Reading a nanobody interface on a DUF86 protein

The surface this nanobody covers on its target, a bacterial DUF86 domain-containing protein, is mostly helical, with hydrophobic patches lying among polar and charged side chains. Every structure and every effect on binding here comes from computation, not experiment.

Target sequence: MSNRNDKLLLEDILEASSKILDYTVNMNLDSFFNDEKTKDAVARNFEIIGEASNRISESVKKKNQDIDWIRLRGFRNRIVHDYFGVDFTIVWSIIENNLEELNDKVKQILSNFK

Starting nanobody: EVQLLESGGGLVQPGGSLRLSCAASGRTFSPIKMAWFRQAPGKERELVSEIHKSGYAKYADSVKGRFTISRDNSKNTLYLQMNSLKPEDTAVYYCNALYLYSFDYDEYWGQGTLVTVSS

Numbering runs sequentially along each chain, without an antibody scheme. Substitutions are always in the nanobody, and target residues are labelled as such. Each variant is built on and compared with the incumbent, the best design so far.

1. Predicted affinity after F29→D stands level with that of the starting design, which remains the incumbent. Neither phenylalanine nor aspartate at this CDR1 position makes steady contact with the target, which probably explains why so drastic a change in chemistry matters so little.

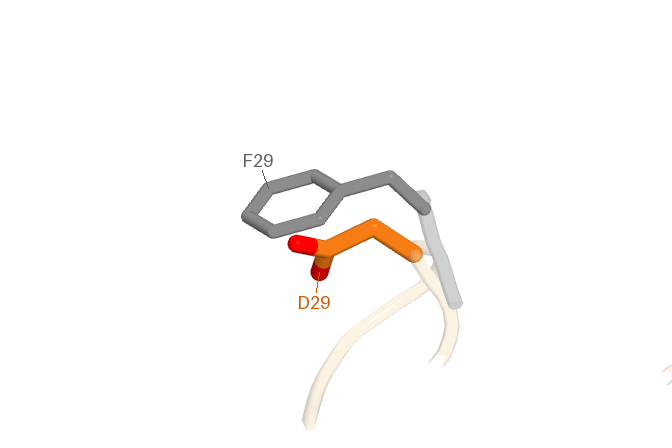
F29→D, with no target residue near enough to draw; close-ups show old side chains in gray, new ones in orange and target residues in blue. The close-ups each come from a single predicted structure, whose polar contacts are dashed; the text goes by what most predictions agree on, which may be fewer bonds.

2. Y105→S is flagged as lowering predicted affinity. In CDR3, the tyrosine hydrogen-bonds to target R78 and rests against both that arginine and target I90. With serine, the complex cannot be modelled confidently. A likely reading is that a hydroxyl alone cannot replace the ring's broad packing surface.

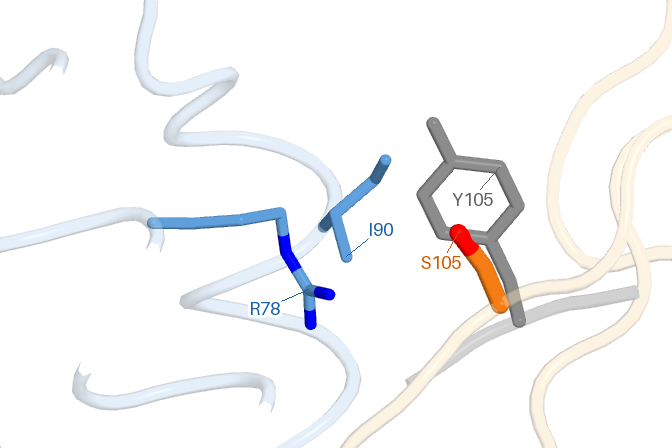
Y105→S beside target R78 and I90.

3. For L100→Q, the predicted call is no real change in binding. This CDR3 leucine lies against target S93, I94 and N97. Glutamine keeps touching S93 and hydrogen-bonds to it and to target N98, while the nanobody's H52 loses its own bond to S93. The new polar contacts seem only to offset what is lost, and leucine stays.

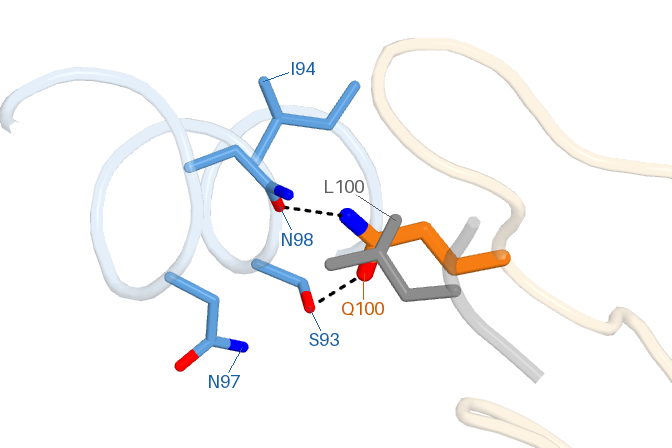
L100→Q among target S93, I94, N97 and N98.

4. Modelled affinity after L100→F falls far below the incumbent's, and no reliable pose emerges. Since both leucine and glutamine fit against the helix carrying target S93, my inference is that the rigid aromatic ring is too bulky there.

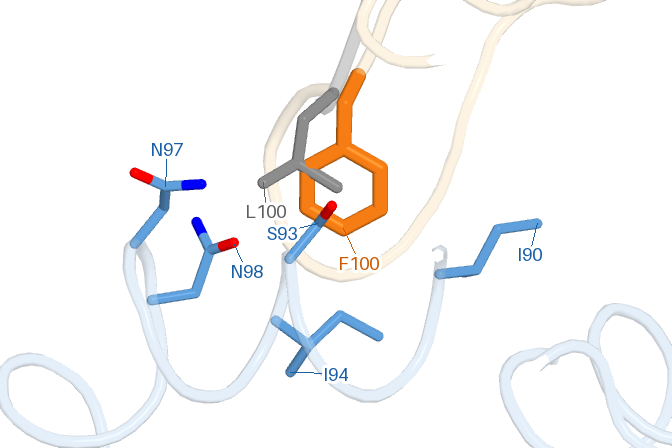
L100→F near target I90, S93, I94, N97 and N98.

5. Y56→F with L98→I is flagged as raising predicted affinity, and the pair becomes the incumbent. In CDR2, Y56 contacts target L29 and F33; phenylalanine contacts target L29 and D30, and the nanobody's K58 picks up F33. In CDR3, isoleucine settles against target I90, which leucine only grazes. Both changes plausibly improve nonpolar packing, but neither can be credited separately.

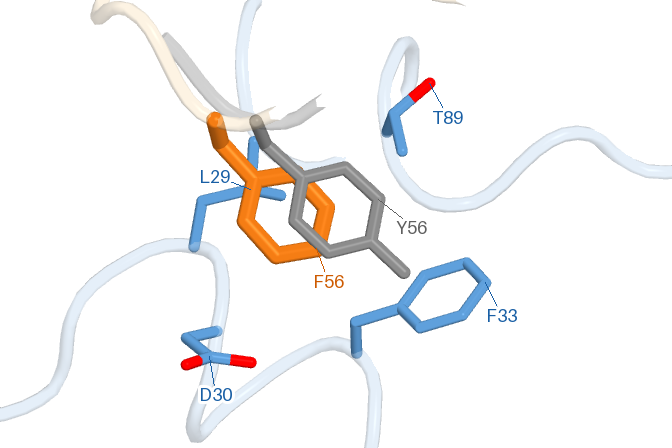
Y56→F with target L29, D30, F33 and T89.

6. With D104→E, the predicted call is essentially unchanged binding, so aspartate is retained. This CDR3 aspartate leans on target R71 and forms a salt bridge with target R78. The longer glutamate touches target R71 and G74 but gives up the bridge, suggesting that this particular ion pair is dispensable.

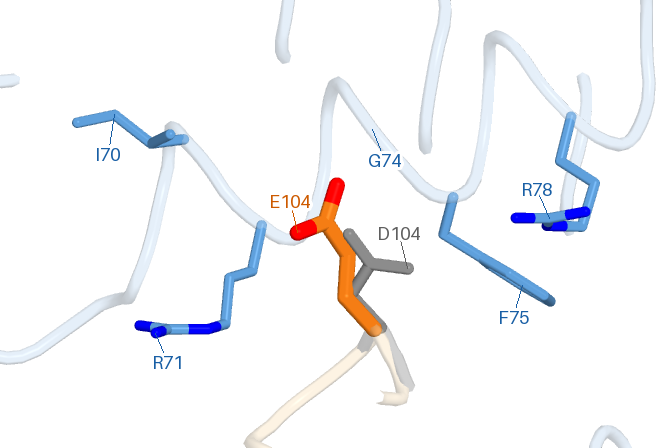
D104→E with target R71, G74 and R78.

7. Expected affinity after S102→L stands below the incumbent's. Both side chains at this CDR3 position touch target D68, so the contacts do not explain the drop. One possibility is that a larger, greasy group sits poorly beside a carboxylate.

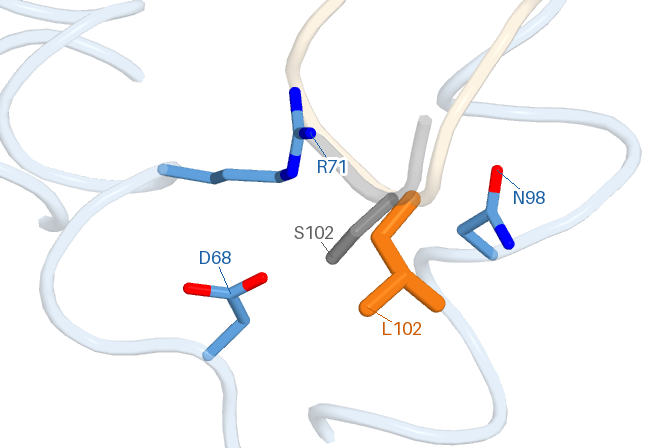
S102→L near target D68, R71 and N98.

8. S54→V with S102→R gets a downward flag for predicted affinity. Position 54 in CDR2 only skims target L29 either way. Arginine brushes target D66, D68 and their neighbours without forming a salt bridge, and the nanobody's K33 loses a hydrogen bond to target T89. Nearby acids evidently do not guarantee an ion pair, though either substitution could be responsible for the decline.

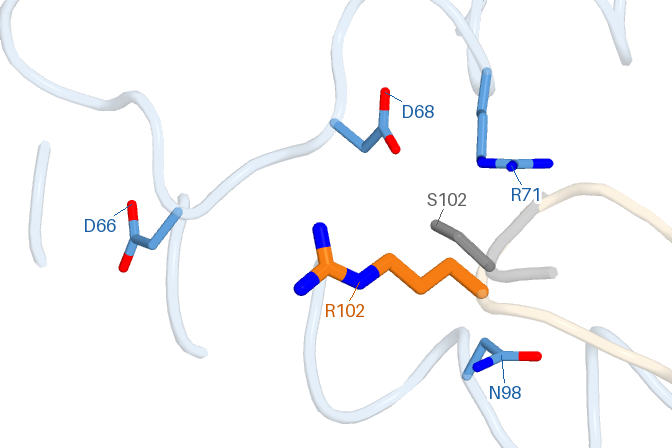
S102→R near target D66, D68, R71 and N98.

9. For Y101→Q, the predicted call is that binding holds about steady, and the incumbent stays. Glutamine lies against target R71 just as the CDR3 tyrosine does, so this contact does not appear to need an aromatic ring.

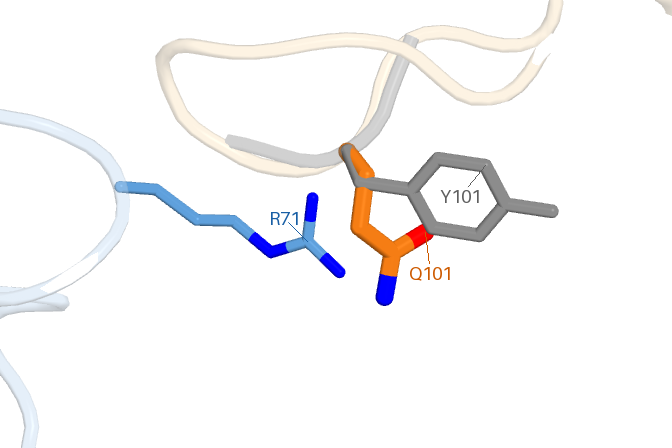
Y101→Q next to target R71.

10. Predicted affinity after Y101→F with F103→S ends up far below the incumbent's, with no trustworthy pose. Y101 touches just target R71, whereas F103 in CDR3 nestles among target F46, L72, I94, L99 and L102. Serine would leave that hydrophobic pocket largely empty. That makes it the likelier cause, although the pair does not isolate it.

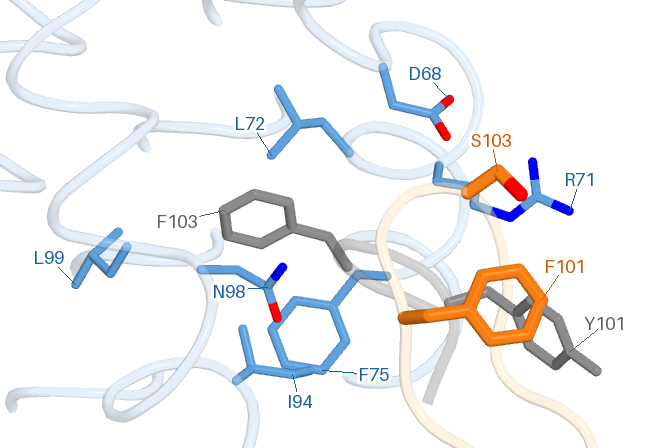
F103→S and Y101→F laid onto the earlier design's pose, with target R71, L72, F75, I94 and L99.

11. I32→Q with K33→Q is flagged for a large fall in predicted affinity, and the placement of the nanobody becomes uncertain. In the incumbent's CDR1, I32 sits against target I90 and S93, while K33 makes a salt bridge with target D87 and a hydrogen bond to target T89. The glutamines remove a hydrophobic side chain and a positive charge together, and either loss could matter.

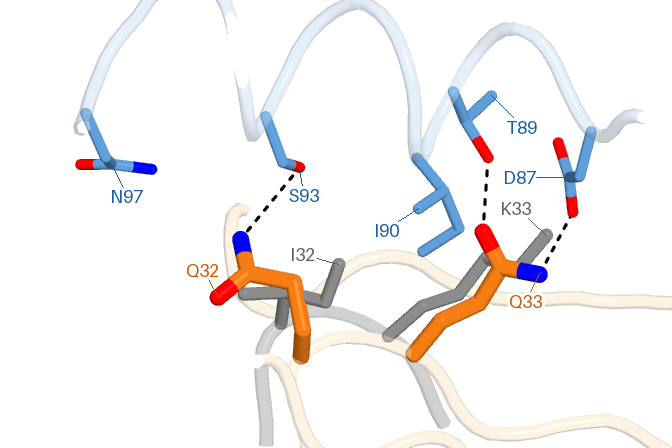
K33→Q and I32→Q with target D87, T89, I90 and S93.

12. With Y105→E, the predicted call is much weaker binding. An acid near target R78 looks attractive, yet glutamate touches only target I90, losing both the packing against R78 and the backbone hydrogen bond to it. F103 also slips away from target F46 and L99. Together with the serine result, this suggests that the site needs the tyrosine ring.

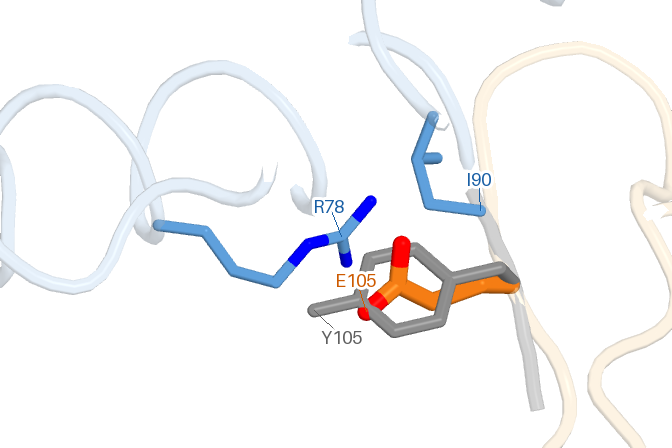
Y105→E beside target R78 and I90.

13. Computed affinity after K33→L with L100→V lands far below the incumbent's. Leucine touches target V86 but cannot reproduce lysine's bonds to target D87 and T89. Valine keeps contact with target S93 and I94 and adds I90, while H52 loses its hydrogen bond to S93. I suspect the missing polar interactions, but the substitutions are not separated.

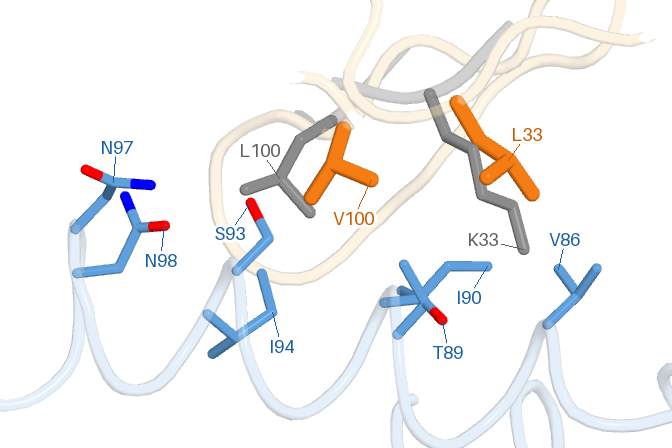
L100→V and K33→L with target V86, T89, I90, S93 and I94.

14. K33→N with S102→Q has its predicted affinity flagged down. Asparagine hydrogen-bonds to target D87 and T89, but the salt bridge is gone. Glutamine keeps serine's contact with target D68 and bonds to the backbone of target D66 and D68. The extra hydrogen bonds may not repay the lost charge at 33, the added bulk at 102, or both.

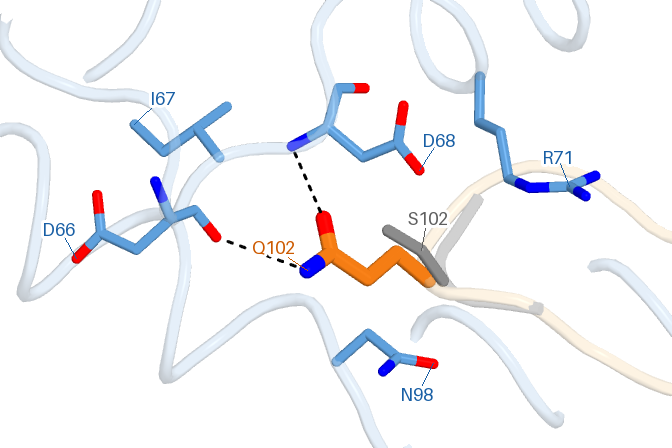
S102→Q near target D66, D68, R71 and N98.

15. For S102→T, the predicted call is stronger binding, making this the new incumbent. Threonine gives up the contact with target D68 and only lightly touches target R71 and N98. The gains appear nearby: F103's backbone hydrogen-bonds to target N98, D104 adds a salt bridge with target R71, and L100 reaches target N97. A small, beta-branched residue may shape CDR3 in a way the longer ones do not.

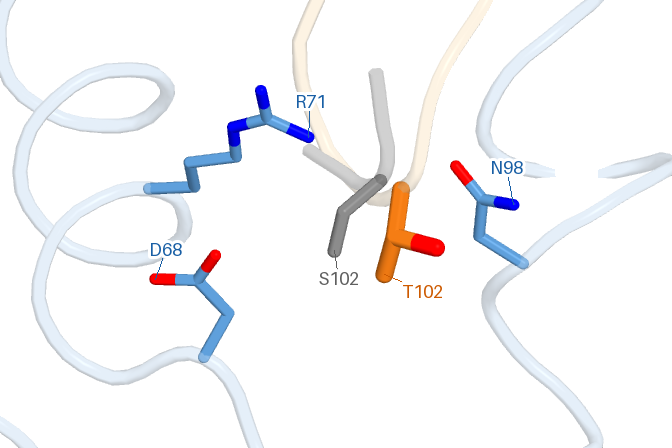
S102→T near target D68, R71 and N98.

16. Modelled affinity after H52→K with Y101→W stands far below the incumbent's, and the pose is unresolved. H52 in CDR2 rests on target L29 and hydrogen-bonds to target S93, while Y101 by now only skims target R71, I94 and N98. A flexible, charged lysine may fail to replace the histidine, or tryptophan may crowd the loop; this variant cannot tell us which.

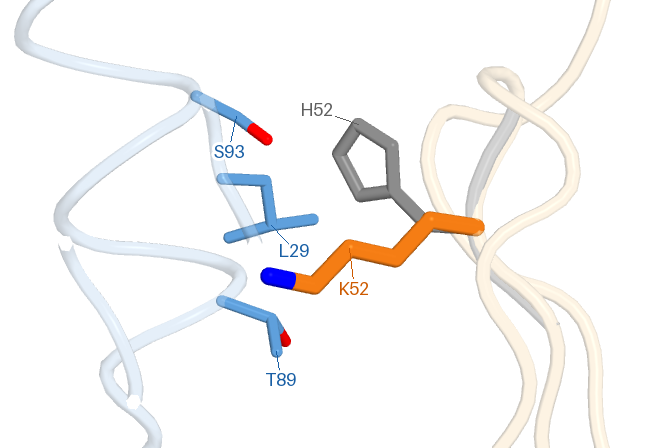
H52→K laid onto the earlier design's pose, with target L29, T89 and S93.

17. Y101→L is flagged as raising predicted affinity and is carried forward. Like tyrosine, leucine makes only glancing contact with target R71, I94 and N98, so its own contacts do not explain the gain. Y105 adds a hydrogen bond to the backbone of target R78, hinting that the loop settles a little differently.

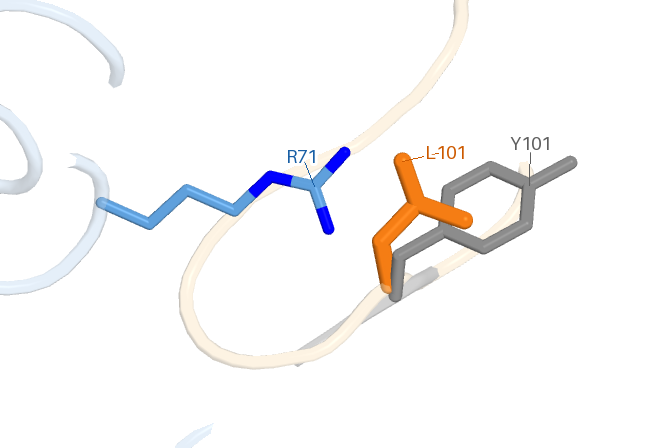
Y101→L next to target R71.

The best design overall carries Y56→F, L98→I, Y101→L and S102→T. Its predicted affinity is far above that of the start, and its interface is modelled with confidence.

Final nanobody: EVQLLESGGGLVQPGGSLRLSCAASGRTFSPIKMAWFRQAPGKERELVSEIHKSGFAKYADSVKGRFTISRDNSKNTLYLQMNSLKPEDTAVYYCNAIYLLTFDYDEYWGQGTLVTVSS

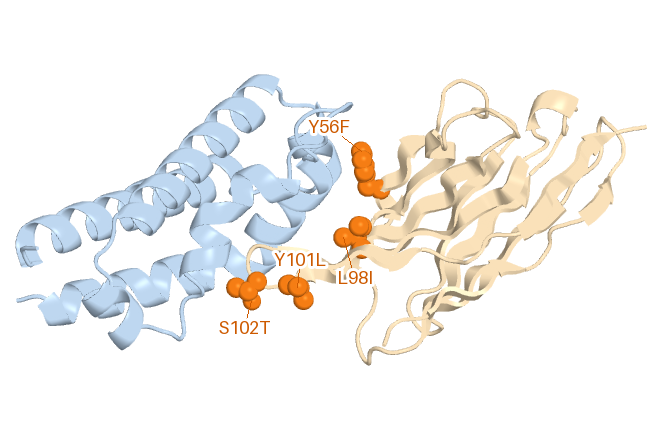
The whole final complex, with the target in pale blue, the nanobody in pale orange and side chains that differ from the start as orange spheres.

So what does this target want? The predictions favor two aromatic anchors in CDR3: F103 in the pocket lined by target F46, L72, F75, I94, L99 and L102, and Y105 against target R78 and I90. Between them, an acid at 104 faces target R71 and R78, with glutamate doing about as well as aspartate. They also favor a medium-sized side chain at 100, leucine or glutamine, along with leucine at 101 and a compact threonine at 102.

Outside CDR3, the predictions favor keeping K33 for target D87 and T89, I32 and H52 for target S93, and F56 on the patch around target L29 and F33, accompanied by I98 in CDR3. The evidence for these positions, as for F103, comes from contacts and paired substitutions, so it is less direct.

The changes to avoid, as modelled, are serine or glutamate at 105, phenylalanine at 100 and probably anything long at 102. Emptying the pocket at 103 or removing the charge at 33 also looks risky.